A surface that mixes hydrocarbon with charge poses a double problem for a binder, which must cover the nonpolar groups without stranding their polar neighbours away from water. The site studied here, on a pyridoxamine 5'-phosphate oxidase family protein from Clostridium, was such a surface, and its partner was an 80-residue minibinder. All structures and binding effects were computed rather than measured, so each outcome is a prediction.

Target sequence: MDFLKEFNRLMEESKNIALATSKDNLPNVRILSYSYDAQDKGVVYFLTFKGTQKTFELEENNKVSFTTIPDGTSEVIRVADAIVSKCEGDIDKIKSIIIKRFPEQEALISNSGHILDFYEIKFNEANVILGPNKTGKVIL

Starting binder: MFNKIKAILREIIYMFDDLSPEQRKLLKKLEKTDDDDEAIKIIERYLDDDDDDDDDEDDEEQSKHFKELLKNFLGILKKK

In silico complex, binder last:
């Protein structure tokens, strides 16, 4: 079983994550669309509106965890230990990665980019769960 | 174009951590309509109702961004 290959497959196939944040020992979680570039296996990107509760939570505590959301299977990637940072450079590259995966977001980015921020989630390891007795950890 | 806007509306629901009941109701109306002219009317009515007090008091930045997004949608819908 090549868990790194399966990791890459699932990260490319899934389009959503449940992202868990925390502030003052209170956890919070929401579903986000994320973008992934197979050239950078330990990072995913998302965009969100400025001034939402998640952005304030991430300013206070940038440590997060997430799971992909299965569709038609029970296969998931779980990342227990990740760091979120606001993207400050290379914005055009990140926009291209997002639009390639979600072409419908091009209009939103073009028309409302001034009220959006781009984030990256970086992680060094992930759990690959393919089914009963088919689990592995990948180092990225 | 209108199918593209419906997909964008669904993604926006994911991006906002918390929507007011009034905001959720508006987005649900927009998602259900098949007609760009009706969507324009729905959005214009919402914007013309001008700030019922609750939106401005508790989530001023969020409400401002939500209304700006709606104005962008009007621009897209009217330029077809």
């Amino acid at each position: 079983m090549d868990f790194l290959k399966e990791f890459n497959r699932l990260m490319e196939e899934s389009k959503n994550i449940a992202l868990a944040t925390s502030k003052d020992n209170l956890p919070n979680v929401r579903i986000l669309s994320y973008s992934y570039d197979a050239q950078d296996k330990g990072v995913v990107y998302f965009l969100t509106f400025k001034g939402t509760q998640k952005t304030f939570e991430l300013e206070e505590n940038n440590k997060v965890s997430f799971t992909t959301i299965p569709d038609g299977t029970s296969e998931v990637i779980r990342v227990a230990d990740a760091i979120v940072s606001k993207c400050e450079g290379d914005i055009d590259k990140i926009k291209s990665i997002i639009i390639k995966r979600f072409p419908e977001q091009e209009a939103l980015i073009s028309n409302s980019g001034h009220i959006l921020d781009f984030y990256e989630i970086k992680f060094n390891e992930a759990n690959v769960i393919l089914g009963p007795n088919k689990t592995g950890k990948v180092i990225l | 174009m209108f199918n593209k806007i419906k997909a964008i509306l669904r993604e926006i629901i994911y991006m906002f951590d918390d929507l007011s009941p009034e905001q959720r109701k508006l987005l649900k109306k927009l998602e259900k309509t098949d007609d760009d002219d009706e969507a324009i009317k729905i959005i214009e009515r919402y914007l013309d109702d001008d700030d019922d007090d609750d939106d401005d008091e508790d989530d001023e930045e969020q409400s401002k961004h939500f209304k700006e997004l709606l104005k962008n949608f009007l621009g897209i819908l009217k330029k077809k």

The binder met the target through its first helix, the following loop and its fourth helix. Each trial changed the reference, meaning the best design so far, and was compared with it.

Trial 1 made D17->N/E61->Q/N72->G. In the binder's loop, D17 had formed salt bridges with target R30 and K54. On the fourth helix, E61 had touched target G51, and N72 had hydrogen-bonded to target N111 and S112. In this binder, the changes were predicted to reduce binding. No reliable bound arrangement emerged. Loss of the aspartate's charge was a plausible cause, though it was not isolated.

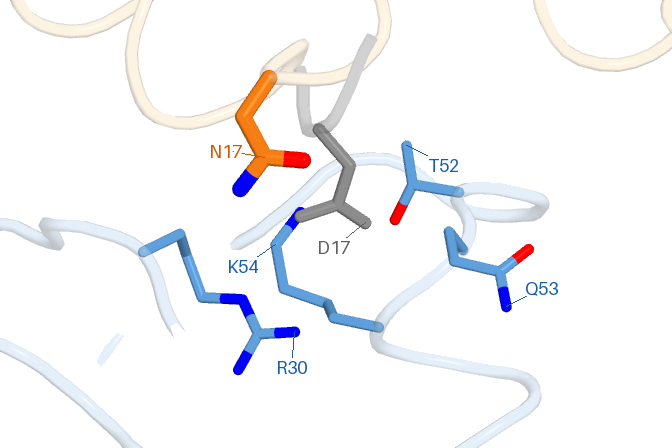
Binder D17->N near target R30, T52, Q53 and K54, with the old side chain gray, the new one orange and target residues blue. Only one of the repeated predictions is pictured each time, with dashes for its possible hydrogen bonds; the discussion ignores those that don't recur across predictions.

Trial 2 made E11->H/H65->Y. On the first helix, E11 had hydrogen-bonded to target S33 but lay near the like charge of target E104. On the fourth, H65 had bonded to the backbone of target K50 and touched I115. With these changes, affinity was expected to increase, and the design became the reference. H11 bonded to target S33, E104 and Q105 and rested against F102, while Y65 gave up the backbone bond and lay against target K50, G51 and I115. Relief of charge repulsion and broader aromatic contact may both have helped.

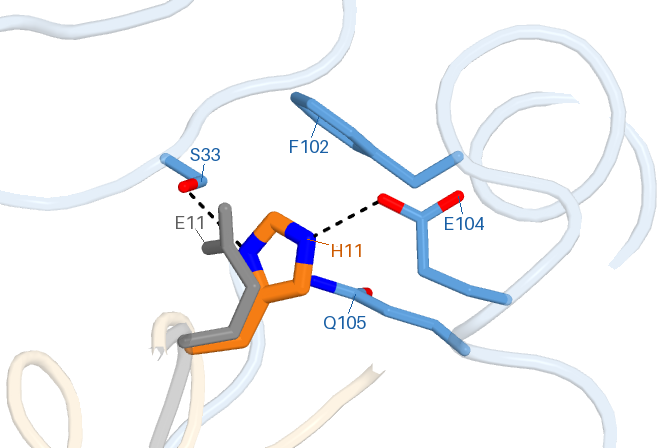
Binder E11->H among target S33, F102, E104 and Q105.

Trial 3 introduced D17->L/E61->D/I76->Q. Besides its salt bridges, D17 had bonded to the target backbone at Q53 and K54. E61 had met target G51, and I76, on the fourth helix, target N111. The predicted effect was strongly unfavorable for binding, and the binder could not be placed with confidence. Leucine's side chain can make none of aspartate's polar bonds, which probably contributed.

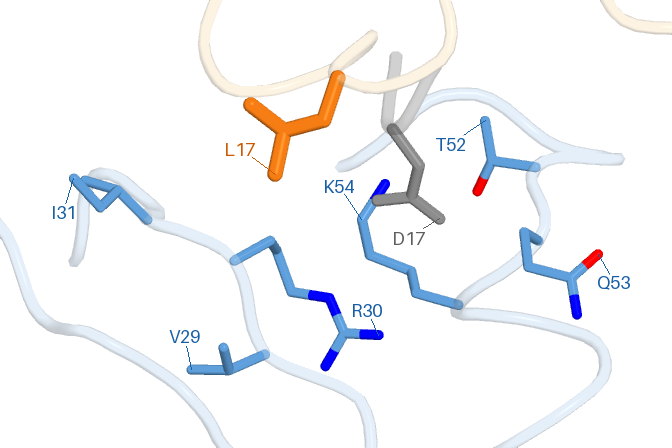
Binder D17->L beside target R30, I31, Q53 and K54.

Trial 4 combined Y14->F/E68->K/L69->F. Y14, on the first helix, had touched target I31. On the fourth, E68 had bonded to target H114, and L69 had leaned on target F49. When the changes were modeled, the complex was essentially unaffected, and the reference stood. F14 still met target I31, K68 lost the hydrogen bond, and F69 additionally reached target L108. Gains and losses may have cancelled.

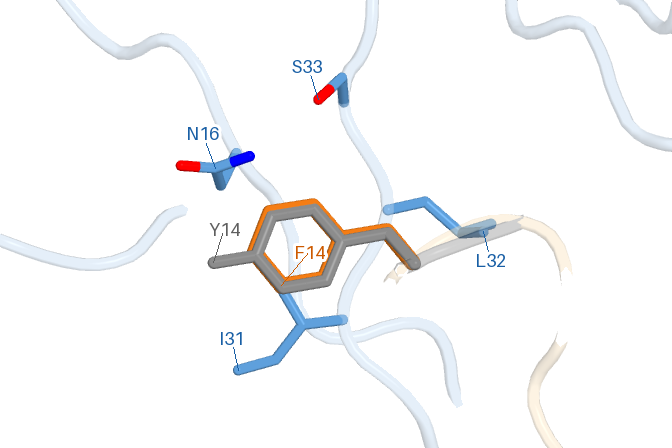
Binder Y14->F near target N16, I31, L32 and S33.

Trial 5 made D52->N/E61->I. The loop residue D52 had no lasting target contact, and E61 had touched target G51. In this binder, the pair did not appreciably alter predicted binding and was not kept. N52 remained unengaged, while I61 added a contact with target F56 that apparently counted for little.

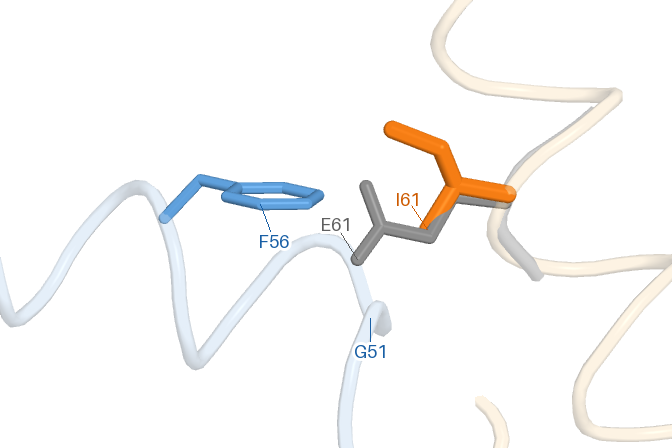
Binder E61->I beside target G51 and F56.

Trial 6 made I12->F/Y65->N. I12, on the first helix, had touched target F49, and Y65 had covered target K50, G51 and I115. With this pair, affinity was expected to decrease. F12 found no steady partner, N65 met only target F49, and binder D17 lost its salt bridge to target R30. The ring may have fitted poorly at position 12, and asparagine was probably too small to replace tyrosine.

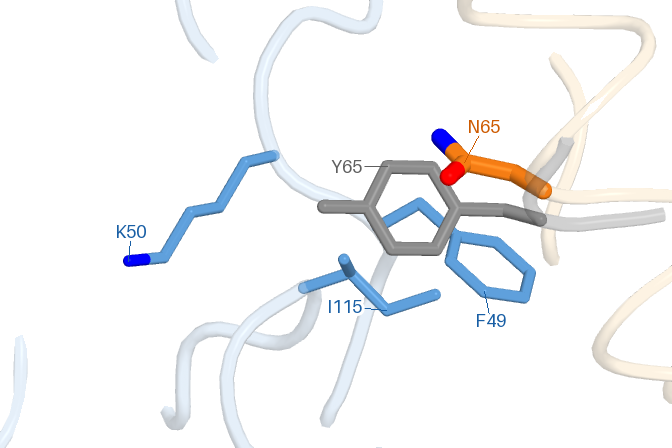
Binder Y65->N near target F49, K50 and I115, with the old binder laid onto the new pose.

Trial 7 introduced M15->A/L69->D. At the end of the first helix, M15 had nestled among target L47, T48, F49 and L108, and L69 had also touched target F49. The computed effect was strongly unfavorable for binding, and no dependable complex formed. Removing most of the methionine side chain and placing a charge beside an aromatic ring could each have spoiled the nonpolar contact.

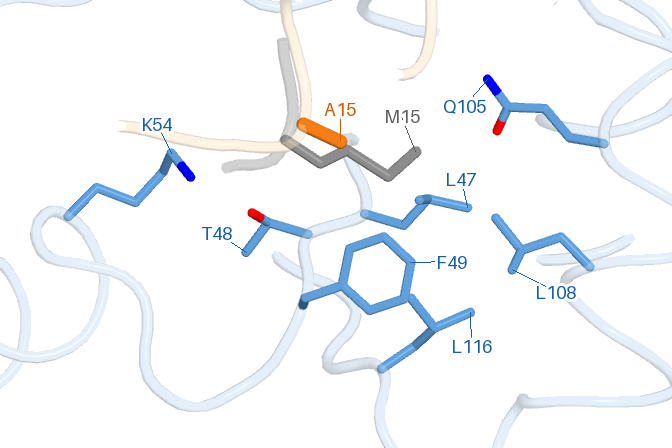
Binder M15->A among target L47, T48, F49 and L108.

Trial 8 made Y14->L/N72->D. Y14 had rested on target I31, and N72 had bonded to target S112 and the backbone of N111. When the pair was modeled, the complex was stabilized, giving a new reference. L14 still met target I31 and D72 bonded to and lay against target S112, but the bond to target N111 disappeared, as did that from binder E68 to target H114. These contacts did not explain the gain.

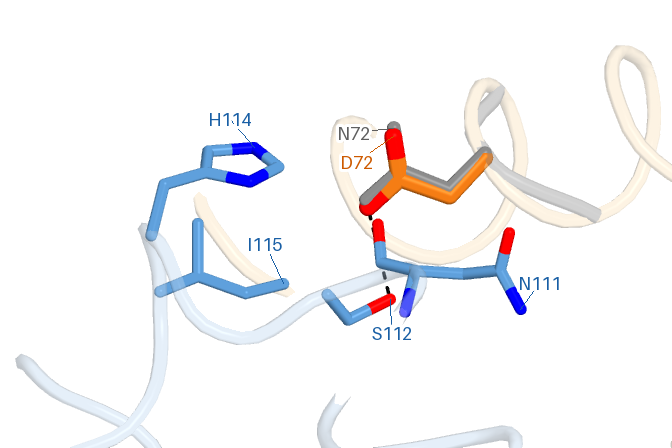
Binder N72->D near target N111, S112, H114 and I115.

Trial 9 made L14->I/D17->P. L14 had touched target I31, and D17 had engaged target R30, Q53 and K54. In this binder, the changes sharply reduced predicted binding. I14 only grazed target I31, and P17 merely rested against target R30. Proline has no charge and restricts the backbone, so it probably suited this polar junction poorly.

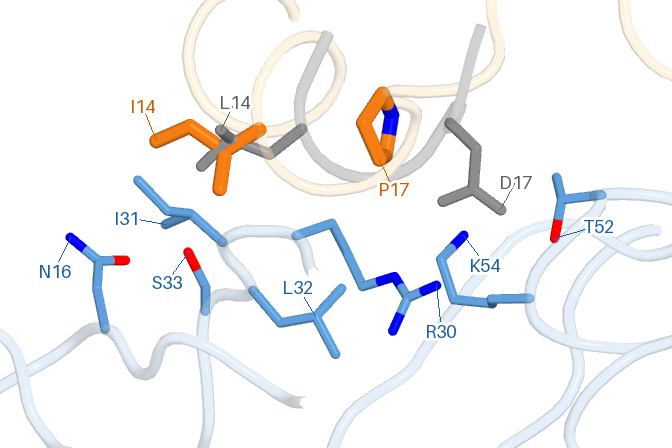
Binder D17->P and L14->I near target R30, I31, T52 and K54.

Trial 10 combined L14->M/L69->Y. L14 had met target I31, and L69 target F49 and I115. With these changes, affinity was expected to fall. M14 scarcely reached target I31. Y69 added target L108 and S112, but binder K4 and I8 lost contacts with the target helix bearing E104, A107 and L108. The larger ring may have gained its contacts at the first helix's expense.

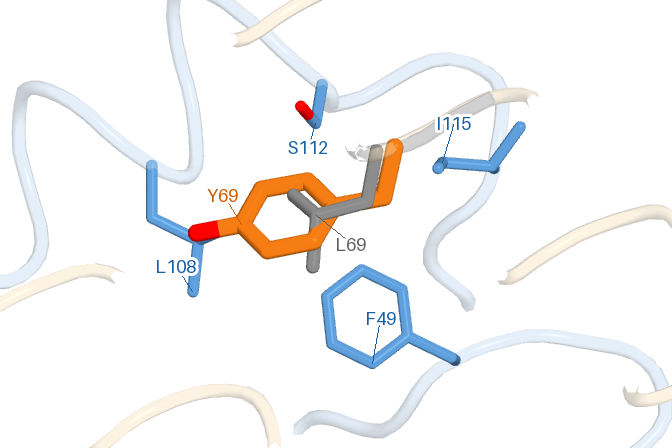
Binder L69->Y among target F49, L108, S112 and I115.

Trial 11 made E61->I/K79->R. E61 had touched target G51 and F56, while K79, near the binder's end, had no steady partner. The predicted effect was about neutral for binding, and the reference stood. I61 kept only target F56, and R79 brushed target N111, suggesting that both positions were peripheral.

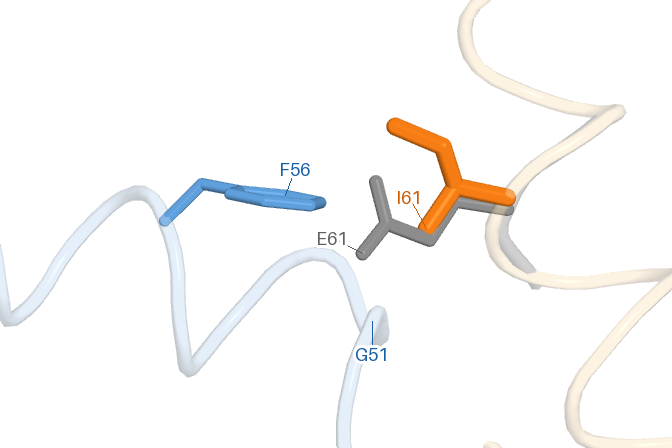
Binder E61->I with target G51 and F56.

Trial 12 made K4->R/I12->K in the first helix, where K4 had touched target A107 and I12 target F49. When the pair was modeled, the complex was greatly destabilized. R4 preserved its contact, but K12 held none, and binder H11 parted from target F102. The likelier cause was a charged side chain where a hydrocarbon had met the target's ring.

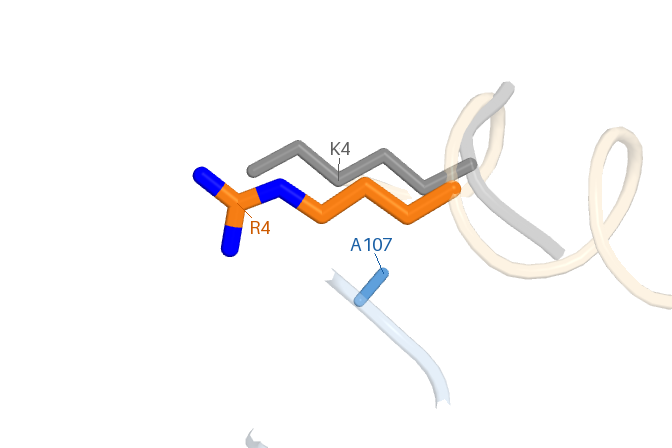
Binder K4->R beside target A107.

Trial 13 introduced M15->F/I76->F. Alongside its nonpolar contacts, M15 had made backbone hydrogen bonds to target T48 and K54, and I76 had touched target N111. In this binder, the changes were predicted to reduce binding severely. F15 kept target L47, F49 and K54 but lost T48 and L108, and F76 hardly met target N111. A rigid ring probably could not follow the contours that flexible methionine had filled.

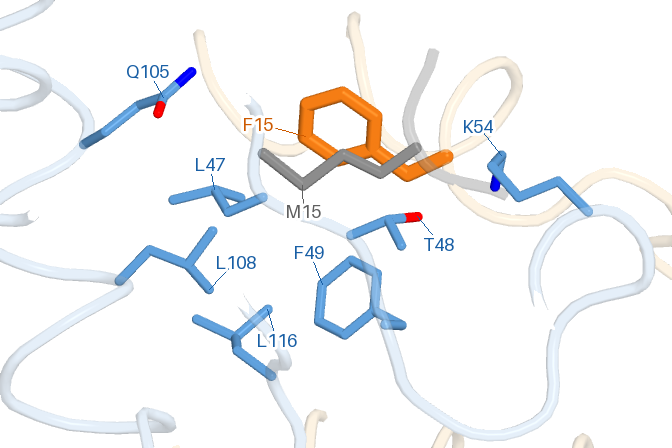
Binder M15->F among target L47, T48, F49, K54 and L108.

Trial 14 made M15->Y/F16->V/D17->H. M15 had lain among target L47, T48, F49 and L108, the loop residue F16 against target F49 and T52, and D17 against target R30 and K54. With all three replaced, affinity was expected to drop steeply. The binder shifted, leaving Y15 skimming target N16, I31 and S33, V16 on target F49, and H17 without salt bridges. Together the original residues apparently helped fix its position.

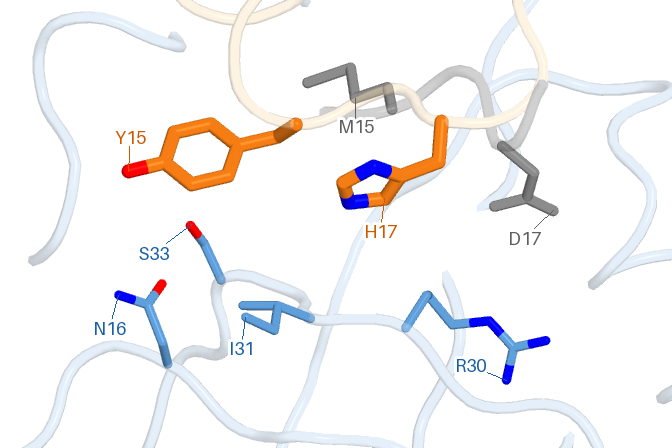
Binder M15->Y and D17->H near target N16, R30, I31 and S33, with the old binder laid onto the new pose.

Trial 15 made F16->V/Y65->F. F16 had touched target F49 and T52, and Y65 target K50, G51 and I115. The computed effect was strongly unfavorable for binding. V16 lost target T52, and F65 lost target G51. Both uncovered the same target loop, although such modest losses did not fully explain so large an effect.

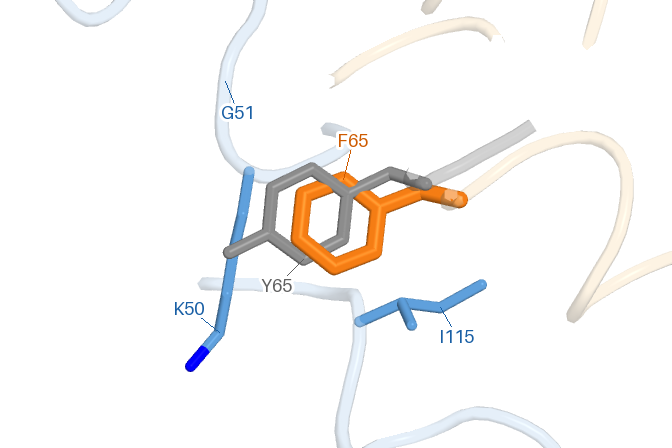
Binder Y65->F beside target K50, G51 and I115.

Trial 16 made E61->I/L69->A/D72->N along the fourth helix. E61 had met target G51 and F56, L69 target F49 and I115, and D72 target S112. When the changes were modeled, the complex was stabilized, and the design became the reference. I61 made only glancing contact, A69 still touched target F49, and N72 regained the bond to the target N111 backbone. Binder K4 and A7 now reached target E104, and binder I12 target L108. The smaller alanine may have let the helices settle closer, but the restored bond could also have helped.

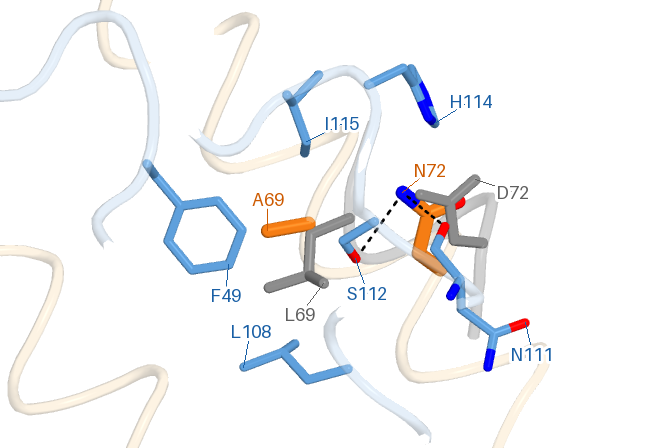
Binder D72->N and L69->A near target F49, L108, N111 and S112.

Trial 17 combined I12->V/D48->K/N72->D. I12 had touched target F49 and L108, N72 had bonded to target N111 and S112, and D48, on the third helix, had no lasting target contact. In this binder, the changes reduced predicted binding. V12 fell short of target L108, D72 lost the bond to target N111, and K48 stayed unengaged. Either loss could have mattered.

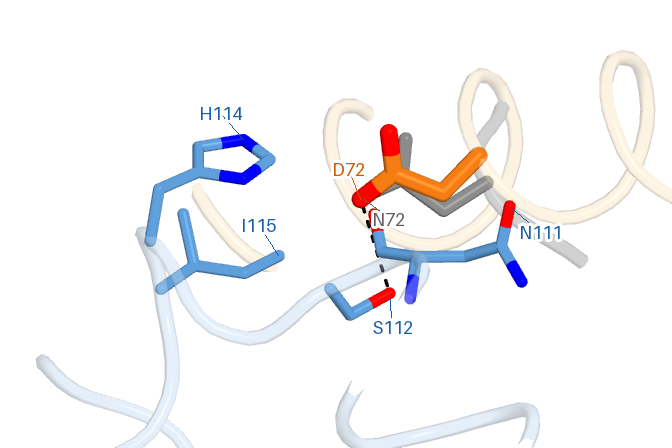
Binder N72->D with target N111, S112, H114 and I115.

Trial 18 made D58->V/N72->D/F73->L. Neither D58, in a loop, nor F73, on the fourth helix, had held the target, whereas N72 had bonded to target N111 and S112. With these changes, affinity was expected to decrease. V58 and L73 gained no partners, and D72 again lacked the backbone bond, probably because aspartate's side chain cannot donate one. Since the same change had accompanied a gain in trial 8, any cost seemed dependent on context.

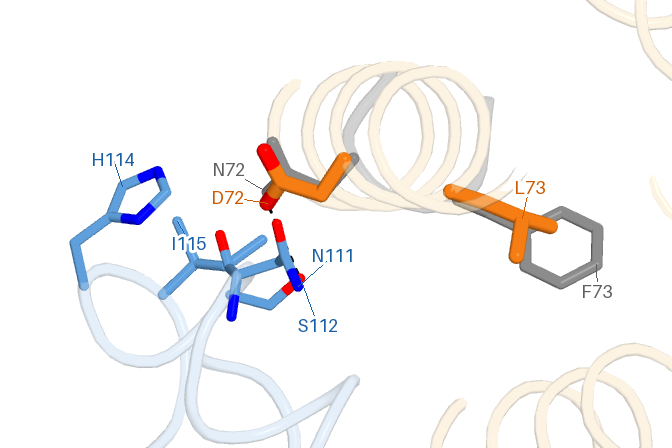
Binder N72->D and F73->L with target N111, S112, H114 and I115.

Trial 19 made D18->T/Y65->L. In the loop, D18 had touched target T52 and bonded to the backbone of Q53, while Y65 had covered target K50, G51 and I115. The predicted effect was unfavorable for binding. T18 had no steady partner and L65 met only target F49, so both changes probably loosened the hold around the target's loop.

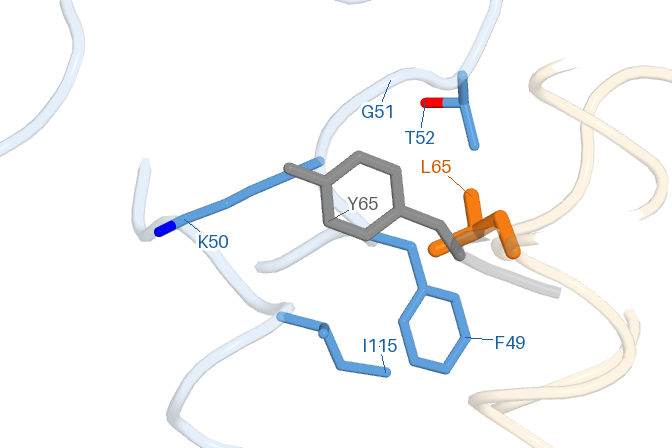
Binder Y65->L near target F49, K50, G51, T52 and I115.

The best design came from trial 16. It carried E11->H/Y14->L/E61->I/H65->Y/L69->A, with N72 restored, and its confidently modeled interface was predicted to be far better than the starting one.

Final binder: MFNKIKAILRHIILMFDDLSPEQRKLLKKLEKTDDDDEAIKIIERYLDDDDDDDDDEDDEIQSKYFKEALKNFLGILKKK

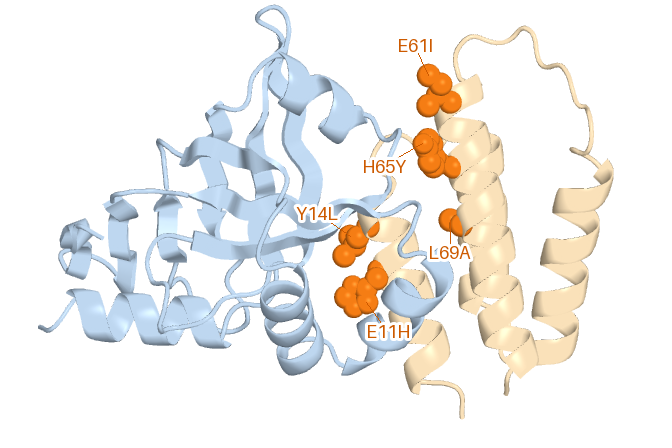
The whole final complex, with the target pale blue, the binder pale orange and side chains that differ from the start as orange spheres.

The predictions favored a closely fitted nonpolar center, with flexible M15 among target L47, T48, F49 and L108, aliphatic I12 against target F49 and L108, and aromatic F16 over target F49 and T52. Around it they favored acidic D17 facing target R30 and K54, hydrogen-bonding H11 beside target E104 and Q105, and Y65 across target K50, G51 and I115. Leucine at binder position 14, alanine at 69 and asparagine at 72 were more tentative preferences, and position 61 seemed tolerant.

Changes always came in groups, so these assignments remained inferences. The predictions went against designs that removed the charge at binder position 17, shrank M15 or made it aromatic, put lysine at 12 or aspartate at 69, or replaced Y65, even with phenylalanine.